Interviewer: The target is 4-carboxymuconolactone decarboxylase from Streptomycetaceae.

Target sequence: MHTFGDSWTRTALSTHDRSLVSVAIAATLGAFEPLRGQLRIALNNGVTRDEIVDLFIHLAAYAGAARAFETYQVALSVFAENTSSNPVESA

Starting minibinder: MSLLEFTKKLRRRHNKATPQNIKDLKELLKALIKEYRATPPGSPLGKALKEEIRFTKRAIKENKKALPEVNVGFDPTEEELEEEERRAAA

Backbone model:
């Protein structure tokens, strides 16, 4: 038996995979302001930088390499934020 | 990964010579040129973009050469025949 907070973990599409889908949708639509937010959420949900890279390379075959290039520039800015704002080494 | 390494991986995904991959590489080339024009000359990003433009142009050329003979410029295609008809009509 699961609490209300666990109901989404039983779906066929994991939170990690849903985050990848959300990034792909925002990237494909060219919604770069929402894309930045979706990338932050994806990283917080455990999506790795390598997974995001591979997603955008894969996306290029369907949404176009030009769109993938533009969205990766956004991803690089988000990666820089995460490195600067992630003080795990402060201890 | 750097923008340079990312764009290199994009090109590797397009190493199969198909009309769709050539079209996609041409659109990538346009995006690279647009960003290069918006980037300070001589910057590390500008230099990387210039290299990727060169590599993308080369990839387009190589993919055109590797297409099946029906799409080679020496053999007529429906598009080339239409082009020849336009030239003849002019």
């Amino acid at each position: 038996m699961h609490t209300f907070g666990d109901s989404w973990t039983r779906t066929a599409l994991s939170t990690h995979d849903r985050s990848l889908v959300s990034v792909a949708i925002a990237a494909t639509l060219g919604a770069f302001e929402p894309l930045r937010g979706q990338l932050r959420i994806a990283l917080n949900n455990g999506v790795t930088r390598d997974e995001i890279v591979d997603l955008f390379i894969h996306l290029a075959a369907y949404a176009g390499a030009a769109r993938a290039f533009e969205t990766y520039q956004v991803a690089l800015s988000v990666f820089a934020e995460n490195t600067s704002s992630n003080p795990v080494e402060s201890a | 990964m750097s923008l340079l390494e990312f764009t290199k991986k994009l090109r590797r995904r397009h190493n199969k010579a198909t009309p769709q991959n050539i079209k996609d590489l041409k659109e990538l080339l346009k995006a690279l040129i647009k960003e290069y024009r918006a980037t300070p000359p001589g910057s590390p990003l500008g230099k990387a973009l210039k290299e990727e433009i060169r590599f993308t142009k080369r990839a387009i050329k190589e993919n055109k050469k590797a297409l099946p003979e029906v799409n080679v410029g020496f053999d007529p295609t429906e598009e080339e025949l239409e082009e020849e008809e336009r030239r003849a009509a002019a």

Designer: All structures and binding outcomes here are computational predictions, and none has been measured.

Interviewer: What happens with the binder's phenylalanine 6 to leucine, together with lysine 47 to glutamate?

Designer: The pair is predicted to weaken binding. Phe6, in helix 1, originally rests against the target's Val53, Phe56, Ile57, Ala68 and Tyr72, while Lys47 in helix 3 makes no lasting contact. The variant has no reliable placement. Losing the ring is a plausible cause, though the mutations aren't separated.

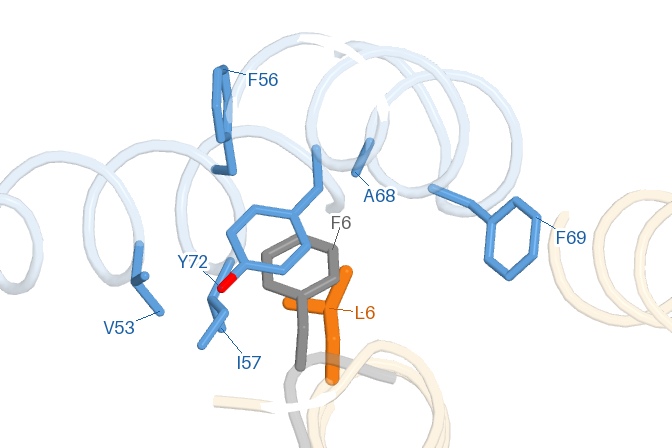
Phenylalanine 6 to leucine near the target's Phe56, Ile57 and Tyr72, with the old side chain gray, the new one orange and target residues blue. Here and below, any dashes link polar atoms that lie close in one sampled model; only those that persist from model to model count as bonds in the text.

Interviewer: And threonine 7 to tyrosine, in helix 1?

Designer: That is expected to hurt. Thr7 only grazes the target's Phe69, and with tyrosine the binder's position becomes uncertain. The ring may be too bulky here.

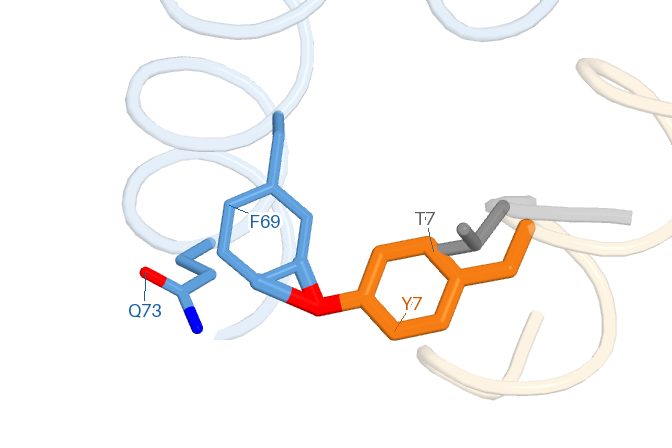
Threonine 7 to tyrosine near the target's Phe69 and Gln73.

Interviewer: In helix 2, what about alanine 31 to tryptophan?

Designer: It is predicted to be damaging. Ala31 sits against the target's Ala66, and the variant yields no dependable complex. A gap suited to a methyl group probably cannot hold an indole.

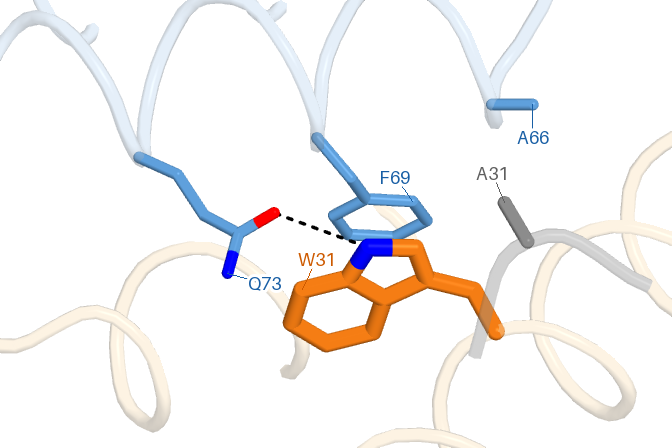
Alanine 31 to tryptophan near the target's Ala66 and Phe69.

Interviewer: Next door, leucine 32 to phenylalanine?

Designer: Binding is predicted to weaken. Leu32 leans on the target's Phe69. Two rings can stack, but this variant finds no convincing fit, so leucine's shape may matter.

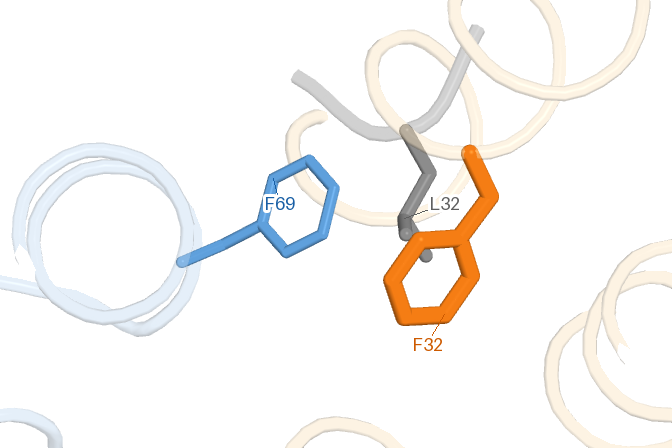
Leucine 32 to phenylalanine beside the target's Phe69.

Interviewer: How do glutamate 27 to leucine and leucine 28 to methionine fare together?

Designer: They are expected to hurt, so the starting design remains the incumbent. In helix 2, Glu27 brushes the target's Ala66 and Leu28 meets its Ala65 and Phe69. The variant's placement is too uncertain to blame either mutation.

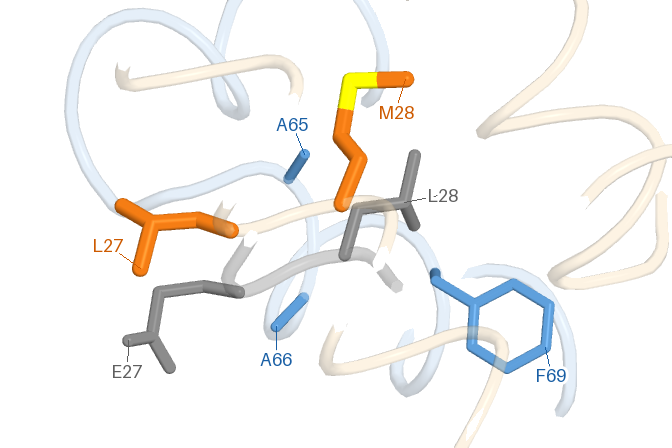
Glutamate 27 to leucine and leucine 28 to methionine, overlaid on the incumbent's pose near the target's Ala65, Ala66 and Phe69.

Interviewer: What does glutamate 35 to lysine do?

Designer: It is predicted to strengthen binding greatly, and becomes the incumbent. Both side chains, from helix 2, lie against the target's Phe69 and Gln73 and hydrogen-bond to Gln73. Elsewhere, the binder's His14 gains contact with the target's Ala60 and Ala65. Positive charge may suit a surface carrying Glu70, though no salt bridge appears.

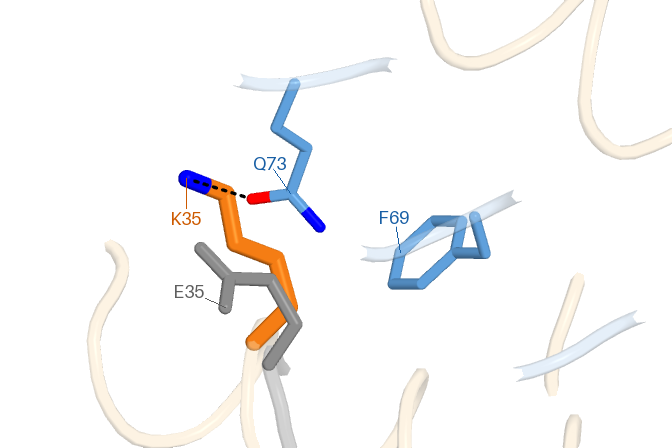
Glutamate 35 to lysine beside the target's Phe69 and Gln73.

Interviewer: And aspartate 24 to glutamine, also in helix 2?

Designer: This is predicted to be advantageous, and is carried forward. Asp24 hardly reaches the target's Gly64 and Ala65. Gln24 settles against Gly64 and hydrogen-bonds to Ala65's backbone, probably thanks to its longer reach and neutral amide.

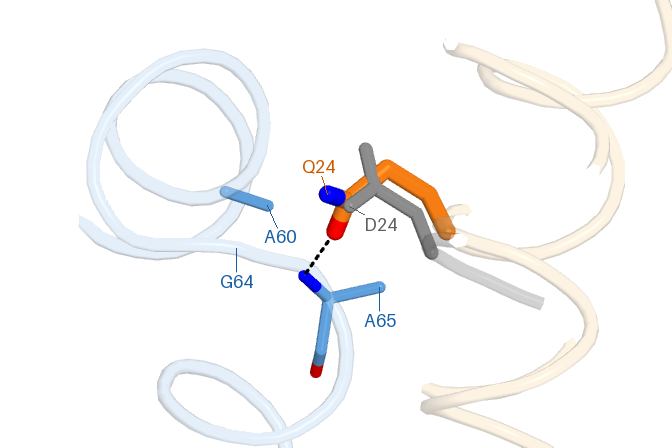
Aspartate 24 to glutamine near the target's Gly64 and Ala65.

Interviewer: Back in helix 1, phenylalanine 6 to tryptophan with leucine 10 to aspartate?

Designer: That pair is predicted to be severely damaging. The incumbent's Phe6 contacts the target's Phe56, Ile57, Ala68 and Tyr72, and its Leu10 covers the target's Ala65, Ala68 and Phe69. No trustworthy arrangement emerges. A larger ring or a charge on this greasy surface could each be responsible.

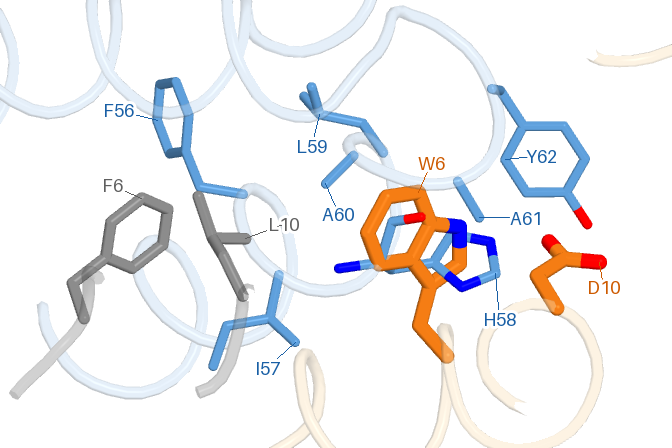
Phenylalanine 6 to tryptophan and leucine 10 to aspartate, overlaid on the incumbent's pose near the target's Phe56, Ile57 and Ala60.

Interviewer: What about phenylalanine 6 to histidine alone?

Designer: It is expected to hurt badly. The model can no longer place the binder with confidence. Histidine keeps a ring but is smaller and more polar, which suggests that this hydrophobic patch favors phenylalanine's particular size and character.

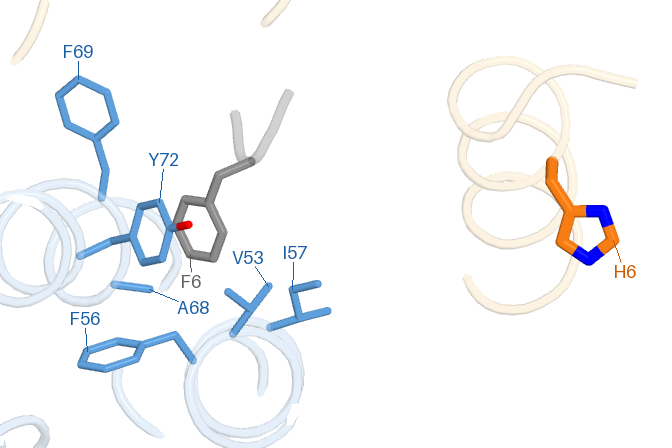
Phenylalanine 6 to histidine, overlaid on the incumbent's pose near the target's Phe56, Ile57 and Tyr72.

Interviewer: And leucine 10 to proline?

Designer: Binding is predicted to weaken sharply, with no credible complex. Proline removes the side chain covering the target's Ala65, Ala68 and Phe69. It also lacks a backbone amide hydrogen, so it may distort helix 1.

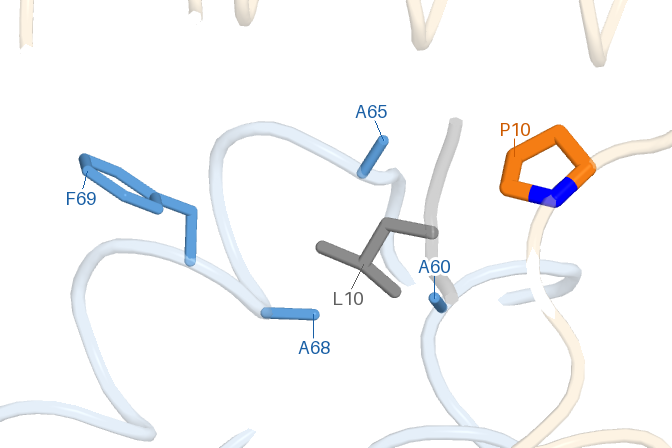
Leucine 10 to proline, overlaid on the incumbent's pose near the target's Ala65, Ala68 and Phe69.

Interviewer: How does alanine 31 to leucine fare?

Designer: It is expected to hurt. Ala31 now touches the target's Ala66 and Phe69, and leucine adds Glu70. The binder's His14 gains a hydrogen bond to the target's Ala60 backbone, but its Lys35 loses Phe69. As with tryptophan, the extra bulk seems to disturb a close fit.

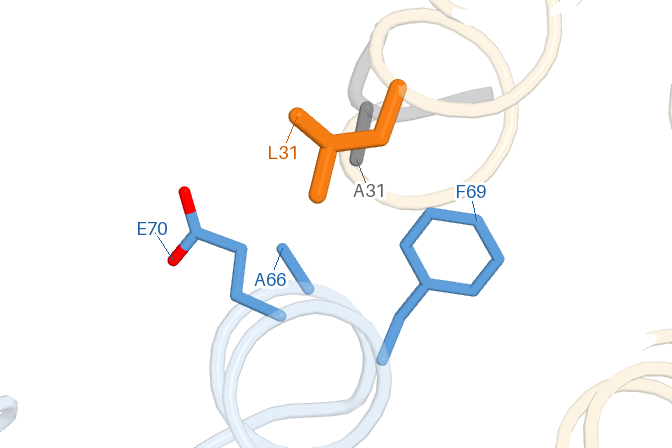
Alanine 31 to leucine near the target's Ala66, Phe69 and Glu70.

Interviewer: What about glutamine 24 to glycine?

Designer: That is predicted to be highly damaging. Contact with the target's Gly64 and the hydrogen bond to Ala65 disappear, leaving only a faint touch on Ala65. The binder's His14 also loses the target's Ala60. This supports the idea that position 24 needs reach, though glycine may also loosen the helix.

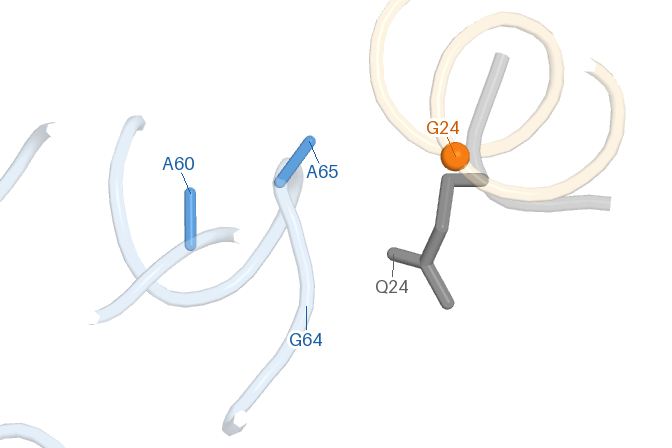
Glutamine 24 to glycine near the target's Ala60, Gly64 and Ala65.

Interviewer: And threonine 7 to isoleucine with histidine 14 to phenylalanine?

Designer: Together they are predicted to strengthen binding, and both enter the incumbent. Ile7 sits against the target's Phe69, which threonine only skimmed. Further along helix 1, Phe14 covers the target's Ala60, Ala61 and Ala65, where His14 met just Ala60. The binder's Phe6 and Lys9 also pick up the target's Val53. Better nonpolar coverage is a likely reason, but neither mutation can be credited alone.

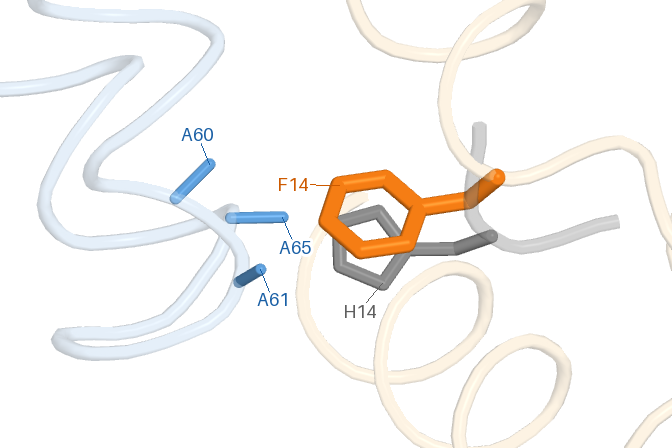
Histidine 14 to phenylalanine near the target's Ala60, Ala61 and Ala65.

Interviewer: What of arginine 13 to isoleucine with isoleucine 33 to leucine?

Designer: They are expected to help, and both are kept. Arg13 in helix 1 lay against the target's Ile57, whereas Ile13 scarcely reaches Ile57 or Ala60. Position 33 in helix 2 has no stable target contact either way. The binder's Met1 gains Ile57, but its Leu10 loses that residue, and its Phe6 and Lys9 lose the target's Val53. These contacts don't explain the gain.

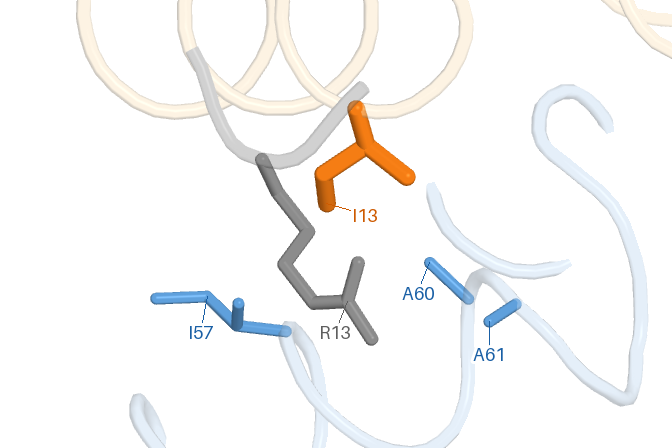
Arginine 13 to isoleucine near the target's Ile57 and Ala60.

Interviewer: And leucine 3 to phenylalanine with lysine 35 to serine?

Designer: The combination is predicted to weaken binding greatly. In helix 1, Phe3 retains leucine's contacts with the target's Phe69 and Leu76 but loses Gln73. Ser35 keeps Phe69 but also loses Gln73, hydrogen bond included. The binder's Phe6 and Leu10 regain the target's Val53 and Ala68 respectively, while its Phe14 loses Ala61. Releasing Gln73 may be the cost, and either mutation could contribute.

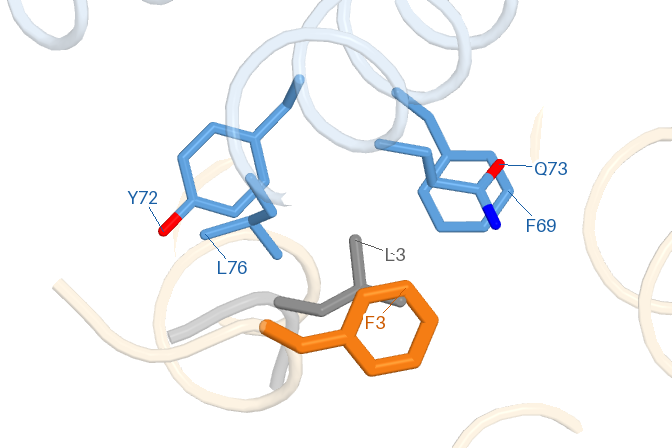
Leucine 3 to phenylalanine near the target's Phe69, Gln73 and Leu76.

Interviewer: What does lysine 34 to arginine do, in helix 2?

Designer: It is predicted to be tolerated, with essentially no change, so the incumbent stays. Lys34 has no persistent contact, while Arg34 forms a salt bridge with the target's Glu70. Competition from water may leave that pairing little net benefit.

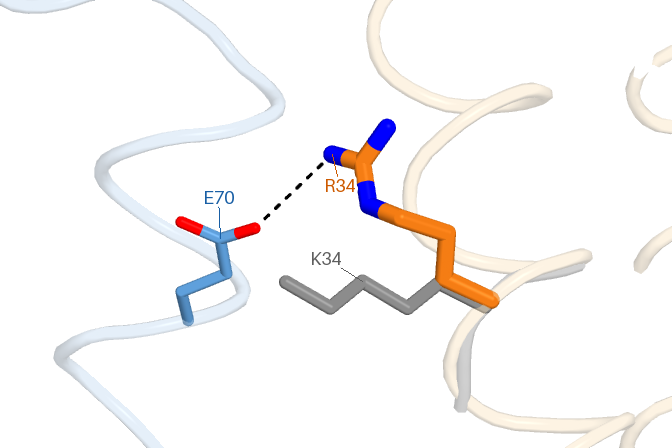
Lysine 34 to arginine beside the target's Glu70.

Interviewer: And leucine 32 to tyrosine?

Designer: That is expected to hurt considerably. Tyr32 still meets the target's Phe69, and the binder's Leu28 gains the target's Ala65, but Met1 and Phe14 lose the target's Ile57 and Ala61 respectively. Given the phenylalanine result too, a ring here probably shifts the fit.

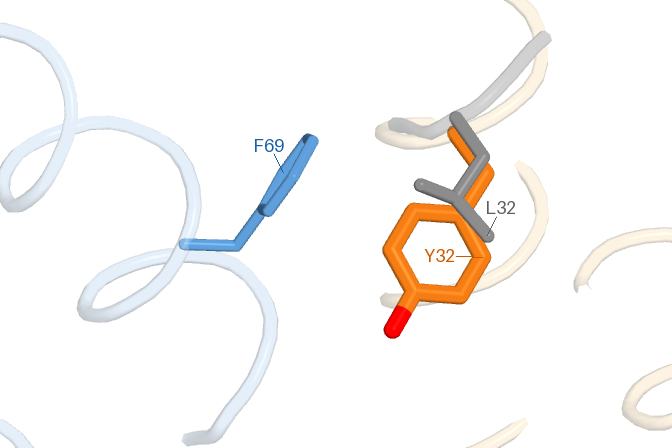
Leucine 32 to tyrosine beside the target's Phe69.

Interviewer: Which design comes out best overall?

Designer: The one carrying Ile7, Ile13, Phe14, Gln24, Leu33 and Lys35. It is predicted to bind far better than the start, with a confidently modelled interface.

Final sequence: MSLLEFIKKLRRIFNKATPQNIKQLKELLKALLKKYRATPPGSPLGKALKEEIRFTKRAIKENKKALPEVNVGFDPTEEELEEEERRAAA

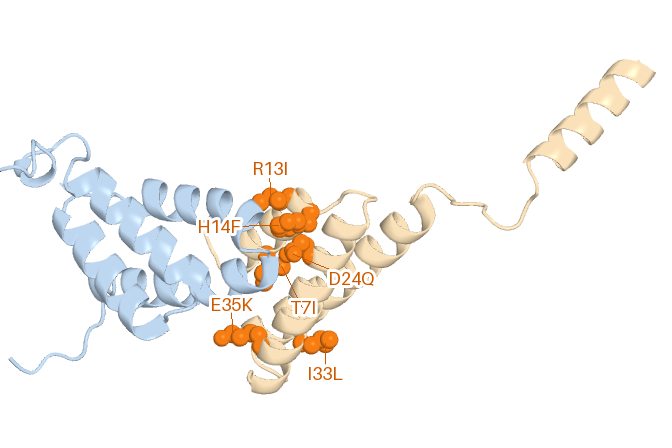
The final complex, with the target pale blue, the binder pale orange and side chains that differ from the start as orange spheres.

Interviewer: What does this target want from a binder?

Designer: The predictions favor a fitted hydrophobic face across helices 1 and 2. The binder's Leu3, Ile7, Leu10, Leu28, Ala31 and Leu32 surround the target's Phe69. Binder position 6 favors phenylalanine against the target's Phe56, Ile57, Ala68 and Tyr72, with the binder's Met1 nearby hydrogen-bonding to Tyr72 through backbone. Phenylalanine at binder position 14 appears to suit the target's Ala60, Ala61 and Ala65, although it arrives alongside Ile7.

For polar contacts, the predictions favor glutamine at binder position 24, reaching the target's Ala65 backbone, and lysine at 35, engaging the target's Gln73. In the binder, they disfavor short or acidic residues at those two positions, histidine at 6, tyrosine at 7, proline at 10, bulk at 31 and rings at 32. An added contact, even a salt bridge, does not by itself improve predicted binding.